Designing a minibinder against HdcB

The target was the HdcB protein of Fructilactobacillus fructivorans.

Target sequence: MHAKLSKFHGLQKALGSQFNQYLTTNLPKERVRGLLVDKSETKTSVLIITKTELLIFQDENQTFSHRSYPRNMIETMTFVSGVPNGALKFQIRNQKFNYQNIVYGRVYDFTQSVLKRGLTAAKYDNTIRGESNYLTNTDHGKEVDRLRVAMQNGKLSRYEYDDLNGSISKAGK

Starting binder sequence: SEEISFDELEKLIRKKALELADKAGPDERVVVEMTLKKISDADDDDDDETKYLVTVKTFLSKK

Predicted complex (target, then binder):
């Protein structure tokens, strides 16, 4: 495993040996800050954020390719939780990218990698059936247990559980 | 509409997701939508000046 990818446990299993070798051979010198894997019926795509770049690696029917874009050229990016997995779309200039089946990686870590060290601004739009003042706060361990129960009861997908839990290892399996 | 750090945003999303999960009916699940939109110009050679507005929406949807 390439040293820059050693923290992404289970990645080789998600990609297969040939695509993993292609990825490893063509990684940039900069540190990998974020990584997601999407799988469609015809393609496996790896999205990588470094300090300066967004890279997109693709395996389409064992044809491997990759492209690089300046990270600051991302105009919009939207993640939506889905069943069974999340979806990500974004726009660079006039080109739109749409990934409907994220199977590896944490979206929050990936999103943070796009935003540098902090947020310029954040807005929470609270469009649920009612609001709660849960700002008073609580046992983190009990939150993890409640997330697990919610996933087991079908209220959250496994991807959403791993992403919301903030746990390193579970999204990376 | 509040300004918060990303760490605080992540904690808030988790709390809201659990709150919605507690209220969800048997045919419902929690949905989280997060959108980044670029809100300032950055020179091509100064990537650190790029700024984004992050908007998060959580809601219940049918399974």
């Amino acid at each position: 495993m390439h040293a820059k990818l050693s923290k992404f446990h289970g990645l080789q299993k998600a990609l297969g040996s040939q695509f993993n070798q292609y990825l490893t051979t063509n990684l940039p010198k900069e540190r990998v800050r974020g990584l997601l894997v999407d799988k469609s019926e015809t393609k496996t795509s790896v999205l990588i954020i470094t300090k300066t770049e967004l890279l997109i690696f693709q395996d389409e029917n064992q044809t491997f390719s990759h492209r690089s874009y300046p990270r600051n050229m991302i105009e919009t990016m939207t993640f939506v939780s889905g069943v069974p997995n999340g979806a990500l779309k974004f726009q660079i200039r006039n080109q739109k990218f749409n990934y409907q089946n994220i199977v590896y990686g944490r979206v929050y870590d990936f999103t943070q990698s796009v935003l540098k060290r902090g947020l310029t601004a954040a807005k929470y739009d609270n469009t649920i059936r009612g609001e709660s003042n849960y700002l008073t706060n609580t046992d983190h361990g009990k939150e993890v247990d409640r997330l697990r129960v919610a996933m087991q009861n079908g209220k959250l997908s496994r991807y959403e559980y791993d992403d919301l839990n903030g746990s390193i290892s579970k999204a990376g399996k | 509409s509040e300004e918060i750090s990303f760490d605080e945003l992540e904690k808030l999303i988790r709390k809201k997701a659990l709150e919605l999960a507690d209220k969800a009916g048997p045919d419902e699940r929690v949905v989280v939508e997060m959108t980044l939109k670029k809100i300032s110009d950055a020179d091509d050679d100064d990537d650190d000046e790029t700024k984004y507005l992050v908007t998060v929406k959580t809601f219940l949807s049918k399974k």

All structures and binding effects here were predicted from computer-built interfaces, and none was measured.

Mutant 1 had threonine in place of Arg29, a residue of the binder's first strand that lay against the target's Gly82 and Val83. The replacement left the predicted hold on the target about as it was with the incumbent, the starting design. Thr29 exchanged those contacts for a hydrogen bond to the backbone of target Lys155, possibly an even trade.

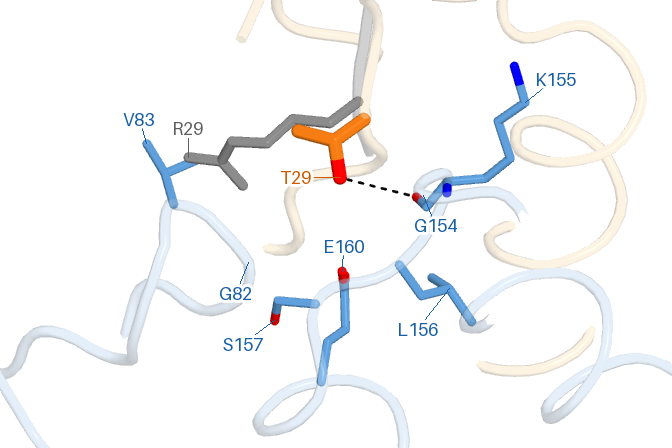
Threonine in place of Arg29 near target Gly82, Val83 and Lys155, with the old side chain gray, the new one orange and target residues blue. Dashes in these pictures mark polar contacts in a single prediction; the discussion ignores those that don't recur across predictions.

Mutant 2 had alanine in place of Ser40, a first-strand residue with no lasting target contact. Carrying it, the binder was expected to attach about as firmly as the incumbent. Ala40 also stayed clear of the target, which probably explained the indifference. The modelled salt bridge from binder Glu10 to target Arg106 disappeared at no evident cost.

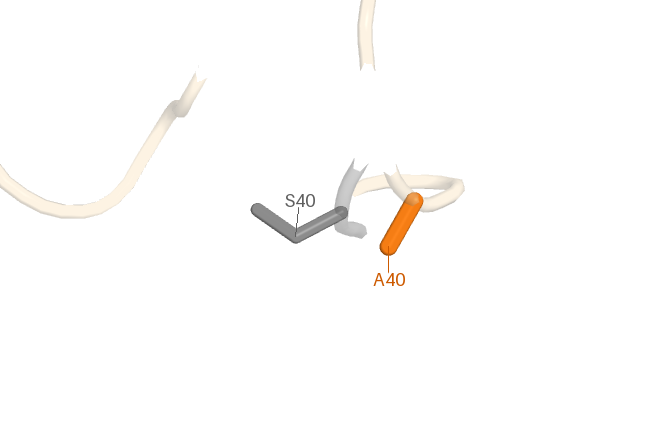
Alanine in place of Ser40, with no target residue near enough to draw.

Mutant 3 had tyrosine in place of Val31, which only grazed the target's Val80, Ser81 and Glu160 from the first strand. Its computed interaction kept roughly the strength of the incumbent's. The ring reached target Gly82, while binder Val56 and Thr58 lost contact with target Tyr124. There seemed to be room for a large side chain, but little reward.

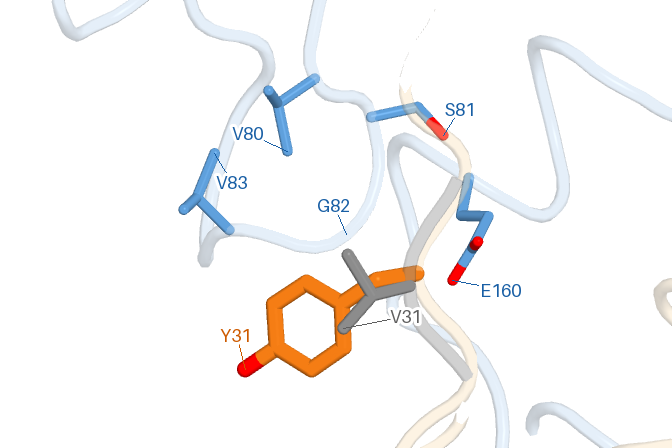
Tyrosine in place of Val31, beside target Val80, Ser81, Gly82 and Glu160.

Mutant 4 had arginine in place of Ala24, in the loop after the binder's helix. The alanine rested on target Lys155 and hydrogen-bonded to it through its own backbone. By prediction, the replacement left the binder binding less tightly. Arg24 found no stable partner, and the helix lost salt bridges to the target's Arg106, Glu143 and Arg146. A long, positive side chain was probably a poor neighbor for the lysine.

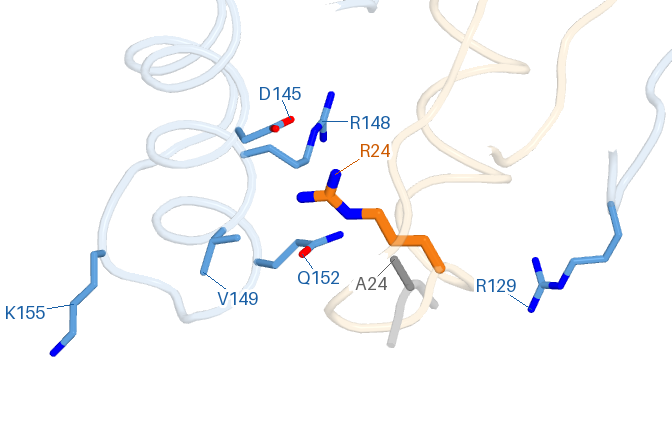
Arginine in place of Ala24, with target Arg129, Arg148, Gln152 and Lys155.

Mutant 5 had aspartate in place of Glu33, which leaned on target Val80 from the first strand. The modelled hold became looser than the incumbent's. Asp33 still touched Val80, so the contacts did not explain the loss. Aspartate generally suits strands poorly, and may have unsettled this one where it paired with the target.

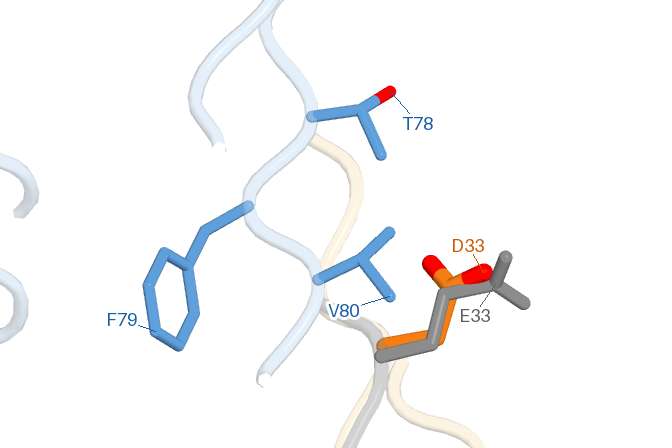
Aspartate in place of Glu33, opposite target Thr78, Phe79 and Val80.

Mutant 6 had isoleucine in place of Arg29 and glycine in place of Asp48. The arginine lay on target Gly82 and Val83, and the loop aspartate touched target Lys116 and made a backbone hydrogen bond to it. With both replacements, the binder was predicted to attach about as firmly as before. Ile29 settled on the target's Leu156 and Ser157, while Gly48 lost contact. Either the changes offset each other or neither mattered much.

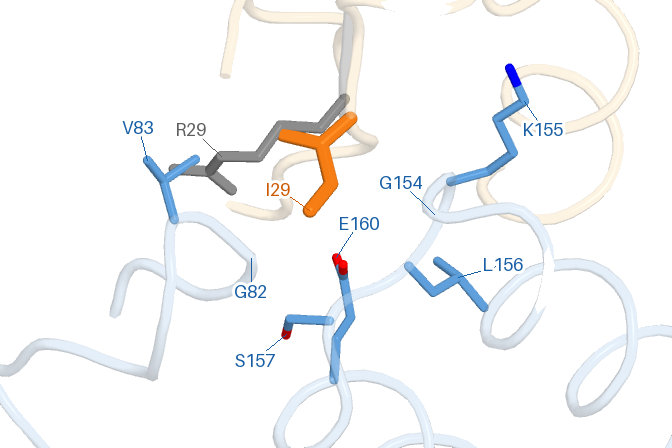
Isoleucine in place of Arg29, among target Gly82, Val83, Leu156 and Ser157.

Mutant 7 had glutamate in place of Asp7, a helix residue without a regular target contact, and proline in place of Thr50, a loop residue that skimmed target Asn72 and Lys116. Its computed interaction gained strength, and it became the incumbent, with both replacements carried forward. Pro50 nestled against target Asn72, and neighboring binder Glu49 formed a salt bridge with target Arg71, while Glu7 remained unengaged. Proline may have stiffened the loop and glutamate may have steadied the helix, but their effects were not separated.

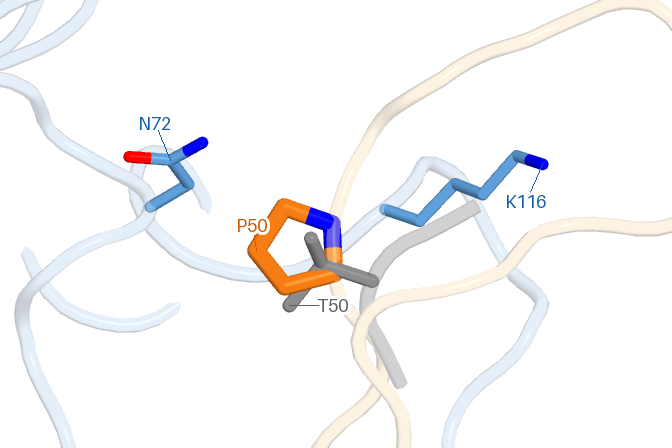
Proline in place of Thr50, near target Asn72 and Lys116.

Mutant 8 had glutamate in place of Asp41, a loop residue that brushed target Asn72. The binder was expected to bind about as tightly as the incumbent, which was retained. The longer side chain brought its negative charge near target Glu75, while binder Asp47 gained a salt bridge to target Lys116. Any repulsion was apparently mild or compensated.

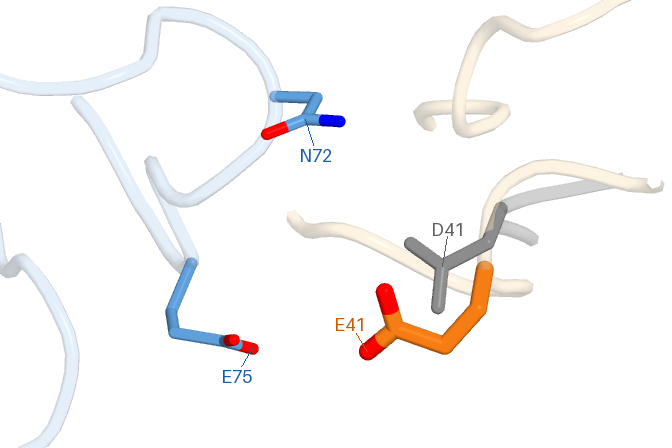
Glutamate in place of Asp41, near target Asn72 and Glu75.

Mutant 9 had tyrosine in place of Arg29, then touching target Gly82, and isoleucine in place of Phe59, a second-strand residue with no persistent target contact. The pair left the predicted hold essentially unchanged. Tyr29 lay against the target's Val83 and Lys155, and Ile59 gained no partner. Position 29 seemed able to find alternative contacts of similar worth.

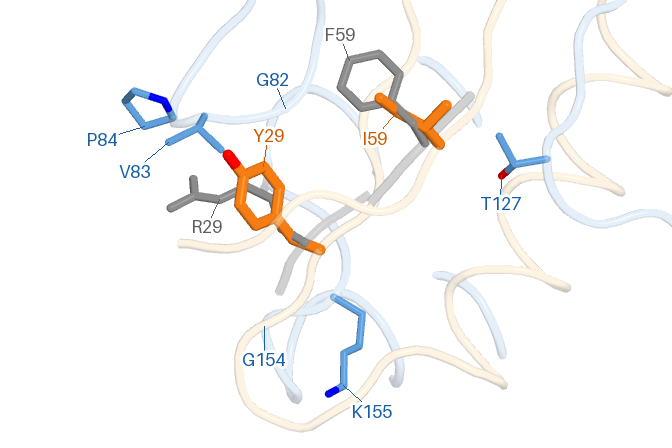
Tyrosine in place of Arg29 and isoleucine in place of Phe59, with target Gly82, Val83, Thr127 and Lys155.

Mutant 10 had lysine in place of Leu36. This first-strand leucine paired its backbone with target Met77 and fitted its side chain against Thr111, Val114 and Leu115 on a target helix. Carrying lysine, the binder was predicted to attach far less firmly. No reliable bound arrangement emerged, so new contacts could not be assigned. The likely cause was the cost of burying a charge in a largely nonpolar pocket.

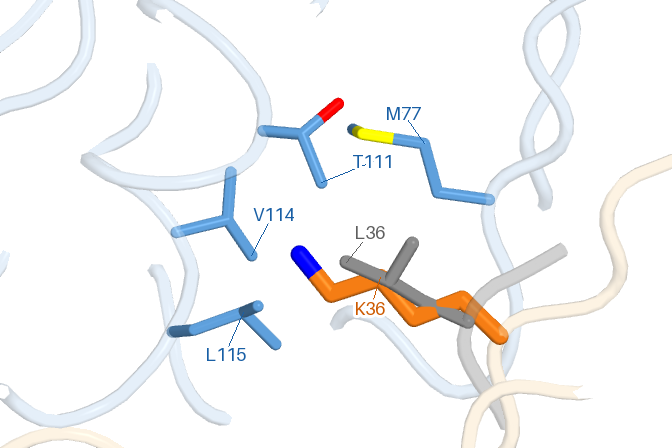
Lysine in place of Leu36, overlaid on the incumbent's pose with target Met77, Thr111, Val114 and Leu115.

Mutant 11 had proline in place of Asp41, the loop residue at the fringe of target Asn72. Its modelled interaction kept about the strength of the incumbent's. Pro41 did not engage the target, and binder Ile4 and Leu53 slipped off target Ala122 and Ala121, respectively. Having accepted both glutamate and proline, position 41 appeared to contribute little.

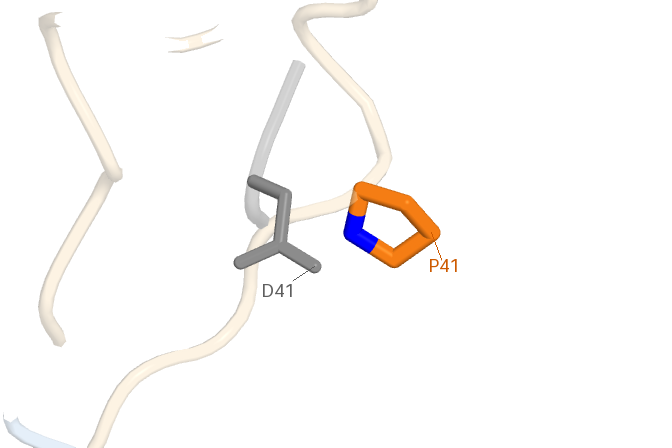
Proline in place of Asp41, with the earlier binder overlaid on the new pose and no target residue in drawing range.

Mutant 12 had aspartate in place of Pro26, a loop residue in faint contact with target Lys155, and methionine in place of Arg29, which lay on target Gly82. By prediction, these left the binder binding just about as tightly. Asp26 made a salt bridge with target Lys155, and Met29 spread over target Val83, Leu156 and Ser157. Losses elsewhere, including a backbone hydrogen bond from binder Val56 to target Asp125, may have cancelled the gains.

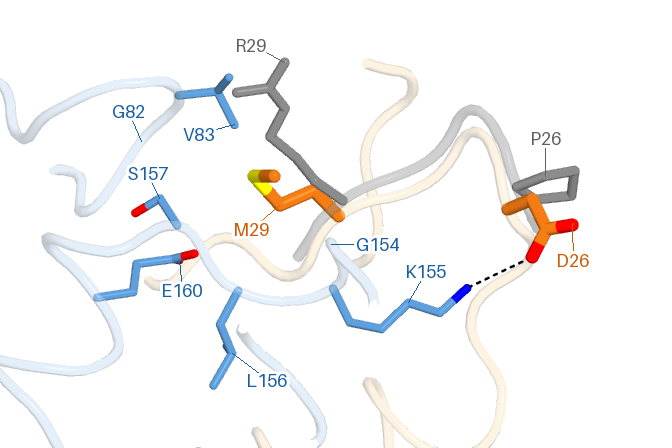
Aspartate in place of Pro26 and methionine in place of Arg29, with target Val83, Lys155, Leu156 and Ser157.

Mutant 13 had lysine in place of Val31, which lightly touched target Val80, Ser81 and Glu160. The computed hold was looser than the incumbent's. Lys31 only brushed target Ser81 and Glu160, forming no salt bridge, and binder Val54 came away from target Leu115. Since tyrosine had been tolerated, size was an unlikely cause. An unpaired charge, or lysine's weaker preference for strands, fitted better.

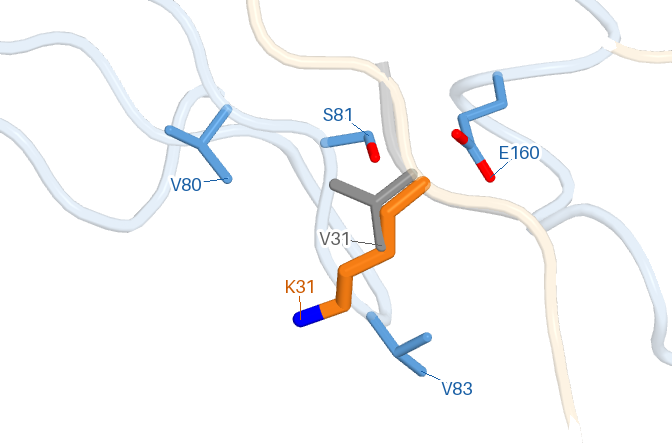
Lysine in place of Val31, beside target Val80, Ser81 and Glu160.

Mutant 14 had serine in place of Gly25, whose loop backbone hydrogen-bonded to target Lys155, and arginine in place of Lys38. That first-strand lysine hydrogen-bonded to the backbones of target Asn72 and Glu75 and made a salt bridge with the latter. The binder was expected to attach with roughly equal firmness. Ser25 lost the glycine's bond, and Arg38 lost the salt bridge but kept the other contacts. The preserved strand pairing may have mattered more than either loss.

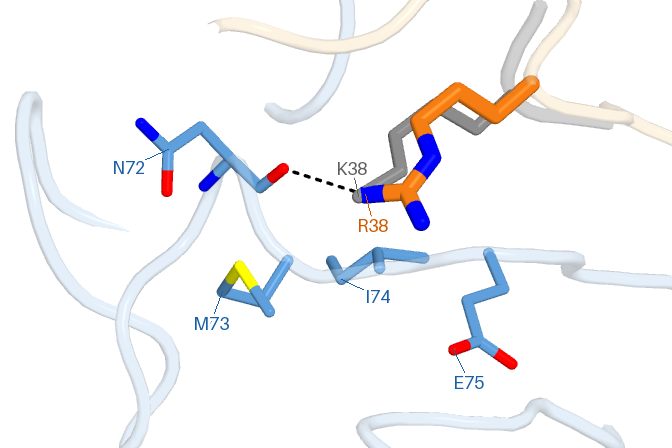
Arginine in place of Lys38, alongside target Asn72, Ile74 and Glu75.

Mutant 15 had phenylalanine in place of Arg14 and methionine in place of Glu28. From the helix, the arginine formed a salt bridge with target Glu143, touched target Leu147 and Leu164, and hydrogen-bonded to the latter's backbone. The first-strand glutamate merely skirted target Gly154 and Lys155. The predicted interaction lost strength against the incumbent. Phe14 lay on target Glu143, Leu147 and Ile168 without the polar bonds, while Met28 remained peripheral. Losing the salt bridge was a plausible cause, though neither replacement was tested alone.

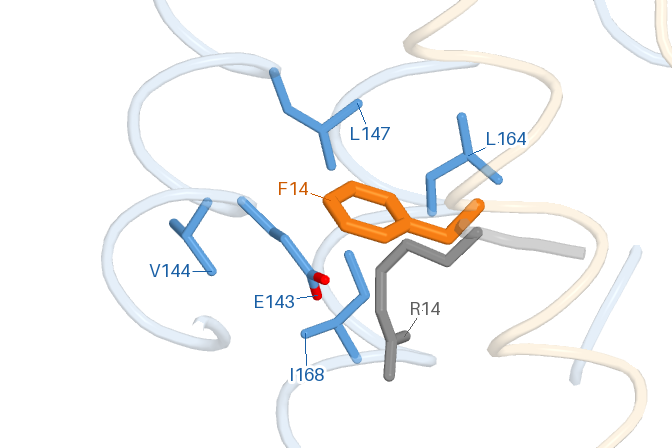
Phenylalanine in place of Arg14, with target Glu143, Leu147, Leu164 and Ile168.

Mutant 16 had valine in place of Ala17, a helix residue that scarcely reached target Leu164. By prediction, this left the binder binding more tightly, and the mutant became the incumbent. Val17 packed against the target's Leu156 and Leu164, and binder Ala21 gained contact with target Lys155, although binder Val30 left Leu156. The two added methyl groups probably filled a nonpolar gap that alanine had left open.

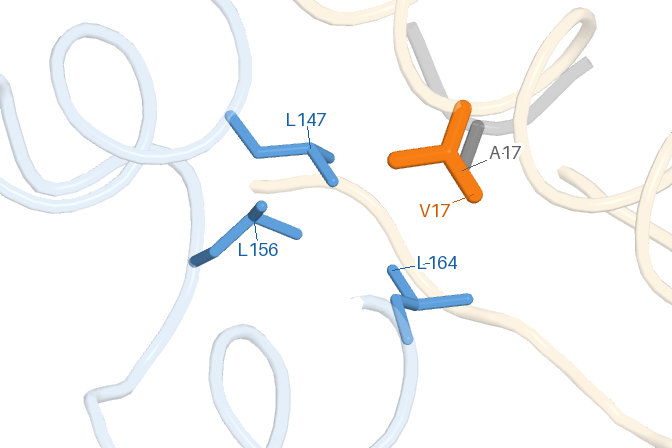
Valine in place of Ala17, facing target Leu147, Leu156 and Leu164.

Mutant 17 had glycine in place of Ser1, which rested on target Lys123 at the binder's amino terminus. The modelled hold stayed about the same as that of the Val17 incumbent. Gly1 gave up the contact, which probably counted for little at a mobile chain end.

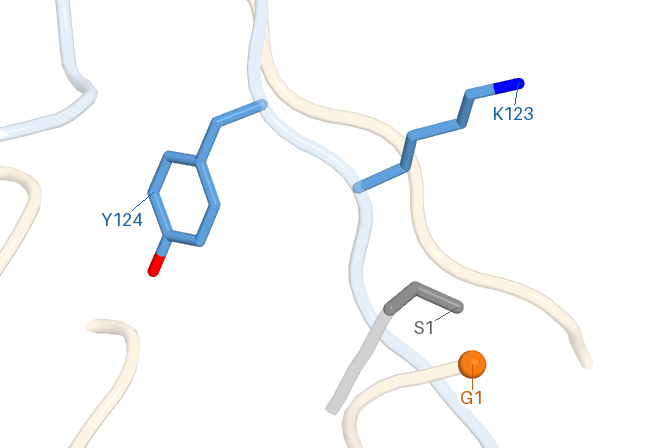
Glycine in place of Ser1, near target Lys123 and Tyr124.

Mutant 18 had leucine in place of Glu10, a helix residue lying on target Tyr108 near the like-charged Asp109, and serine in place of Glu28, at the margin of target Gly154 and Lys155. The binder was predicted to attach about as firmly as the incumbent. Leu10 kept Tyr108 and added target Ser167, while Ser28 stayed marginal. Removing the like-charge pairing brought no net gain, suggesting that it had cost little.

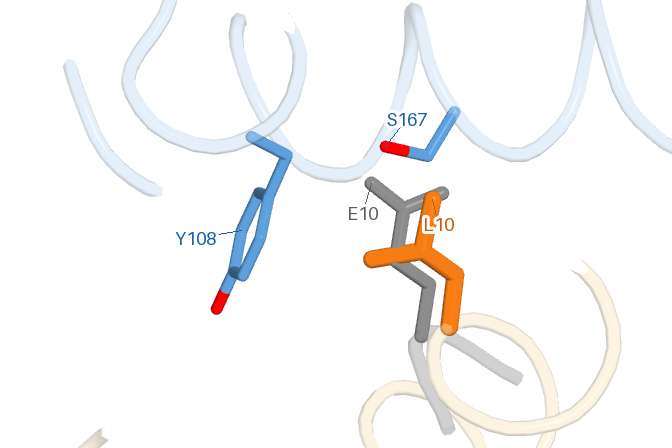
Leucine in place of Glu10, with target Tyr108 and Ser167.

Mutant 19 had alanine in place of Glu33, which lay on target Val80, and serine in place of Thr35, which hydrogen-bonded to target Thr78 from the same strand. Its computed interaction kept roughly the incumbent's strength. Ser35 preserved the hydrogen bond, and Ala33 hardly reached target Phe79 and Val80. This suggested that mutant 5 had suffered from aspartate itself more than from the absence of glutamate.

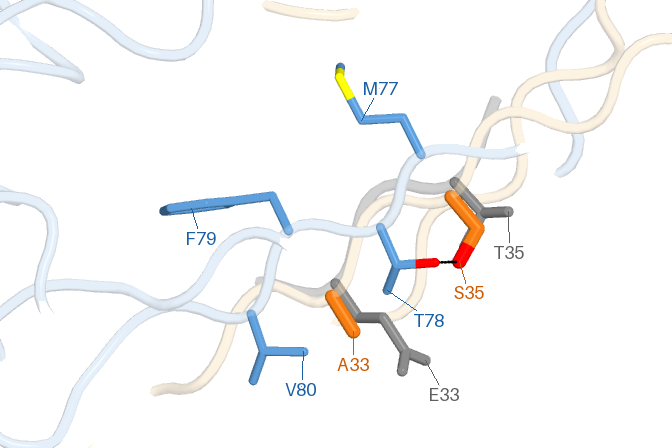
Alanine in place of Glu33 and serine in place of Thr35, opposite target Thr78, Phe79 and Val80.

The best design overall was mutant 16, with glutamate in place of Asp7, valine in place of Ala17 and proline in place of Thr50. It was predicted to bind far better than the starting design, and its interface was modelled with confidence.

Final binder sequence: SEEISFEELEKLIRKKVLELADKAGPDERVVVEMTLKKISDADDDDDDEPKYLVTVKTFLSKK

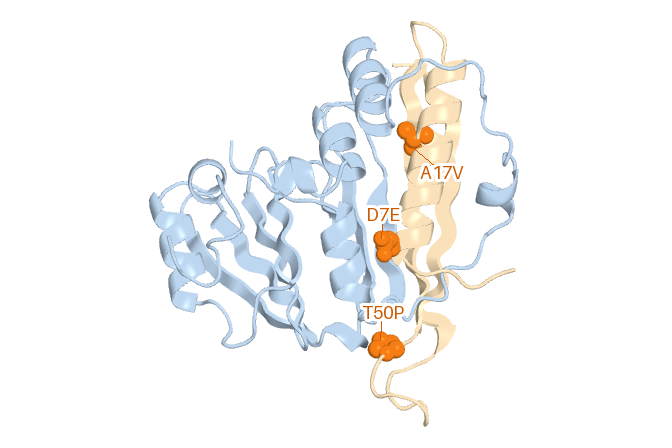
The whole final complex, with the target pale blue, the binder pale orange and the side chains that differ from the start as orange spheres.

The predictions favored a binder that paired a strand with the target and covered the adjoining nonpolar surfaces. Binder Val32, Met34, Leu36 and Lys38 made backbone bonds to target Ser81, Phe79, Met77 and Glu75, respectively. Position 36 appeared to need a hydrophobic side chain against target Thr111, Val114 and Leu115. Binder Phe6, Ile13, Met34, Tyr52 and Val54 covered the same target helix from Tyr108 to Leu115, although they were never varied.

On the binder's helix, the predictions preferred valine to alanine at position 17, against target Leu156 and Leu164, and supported keeping Arg14 opposite target Glu143. They also favored a small residue at binder position 24 beside target Lys155, and Pro50 together with Glu7. Binder positions 1, 29, 40 and 41 were permissive. The choices to avoid in the binder were lysine at 36 above all, then arginine at 24, lysine at 31, aspartate at 33, and phenylalanine at 14 combined with methionine at 28.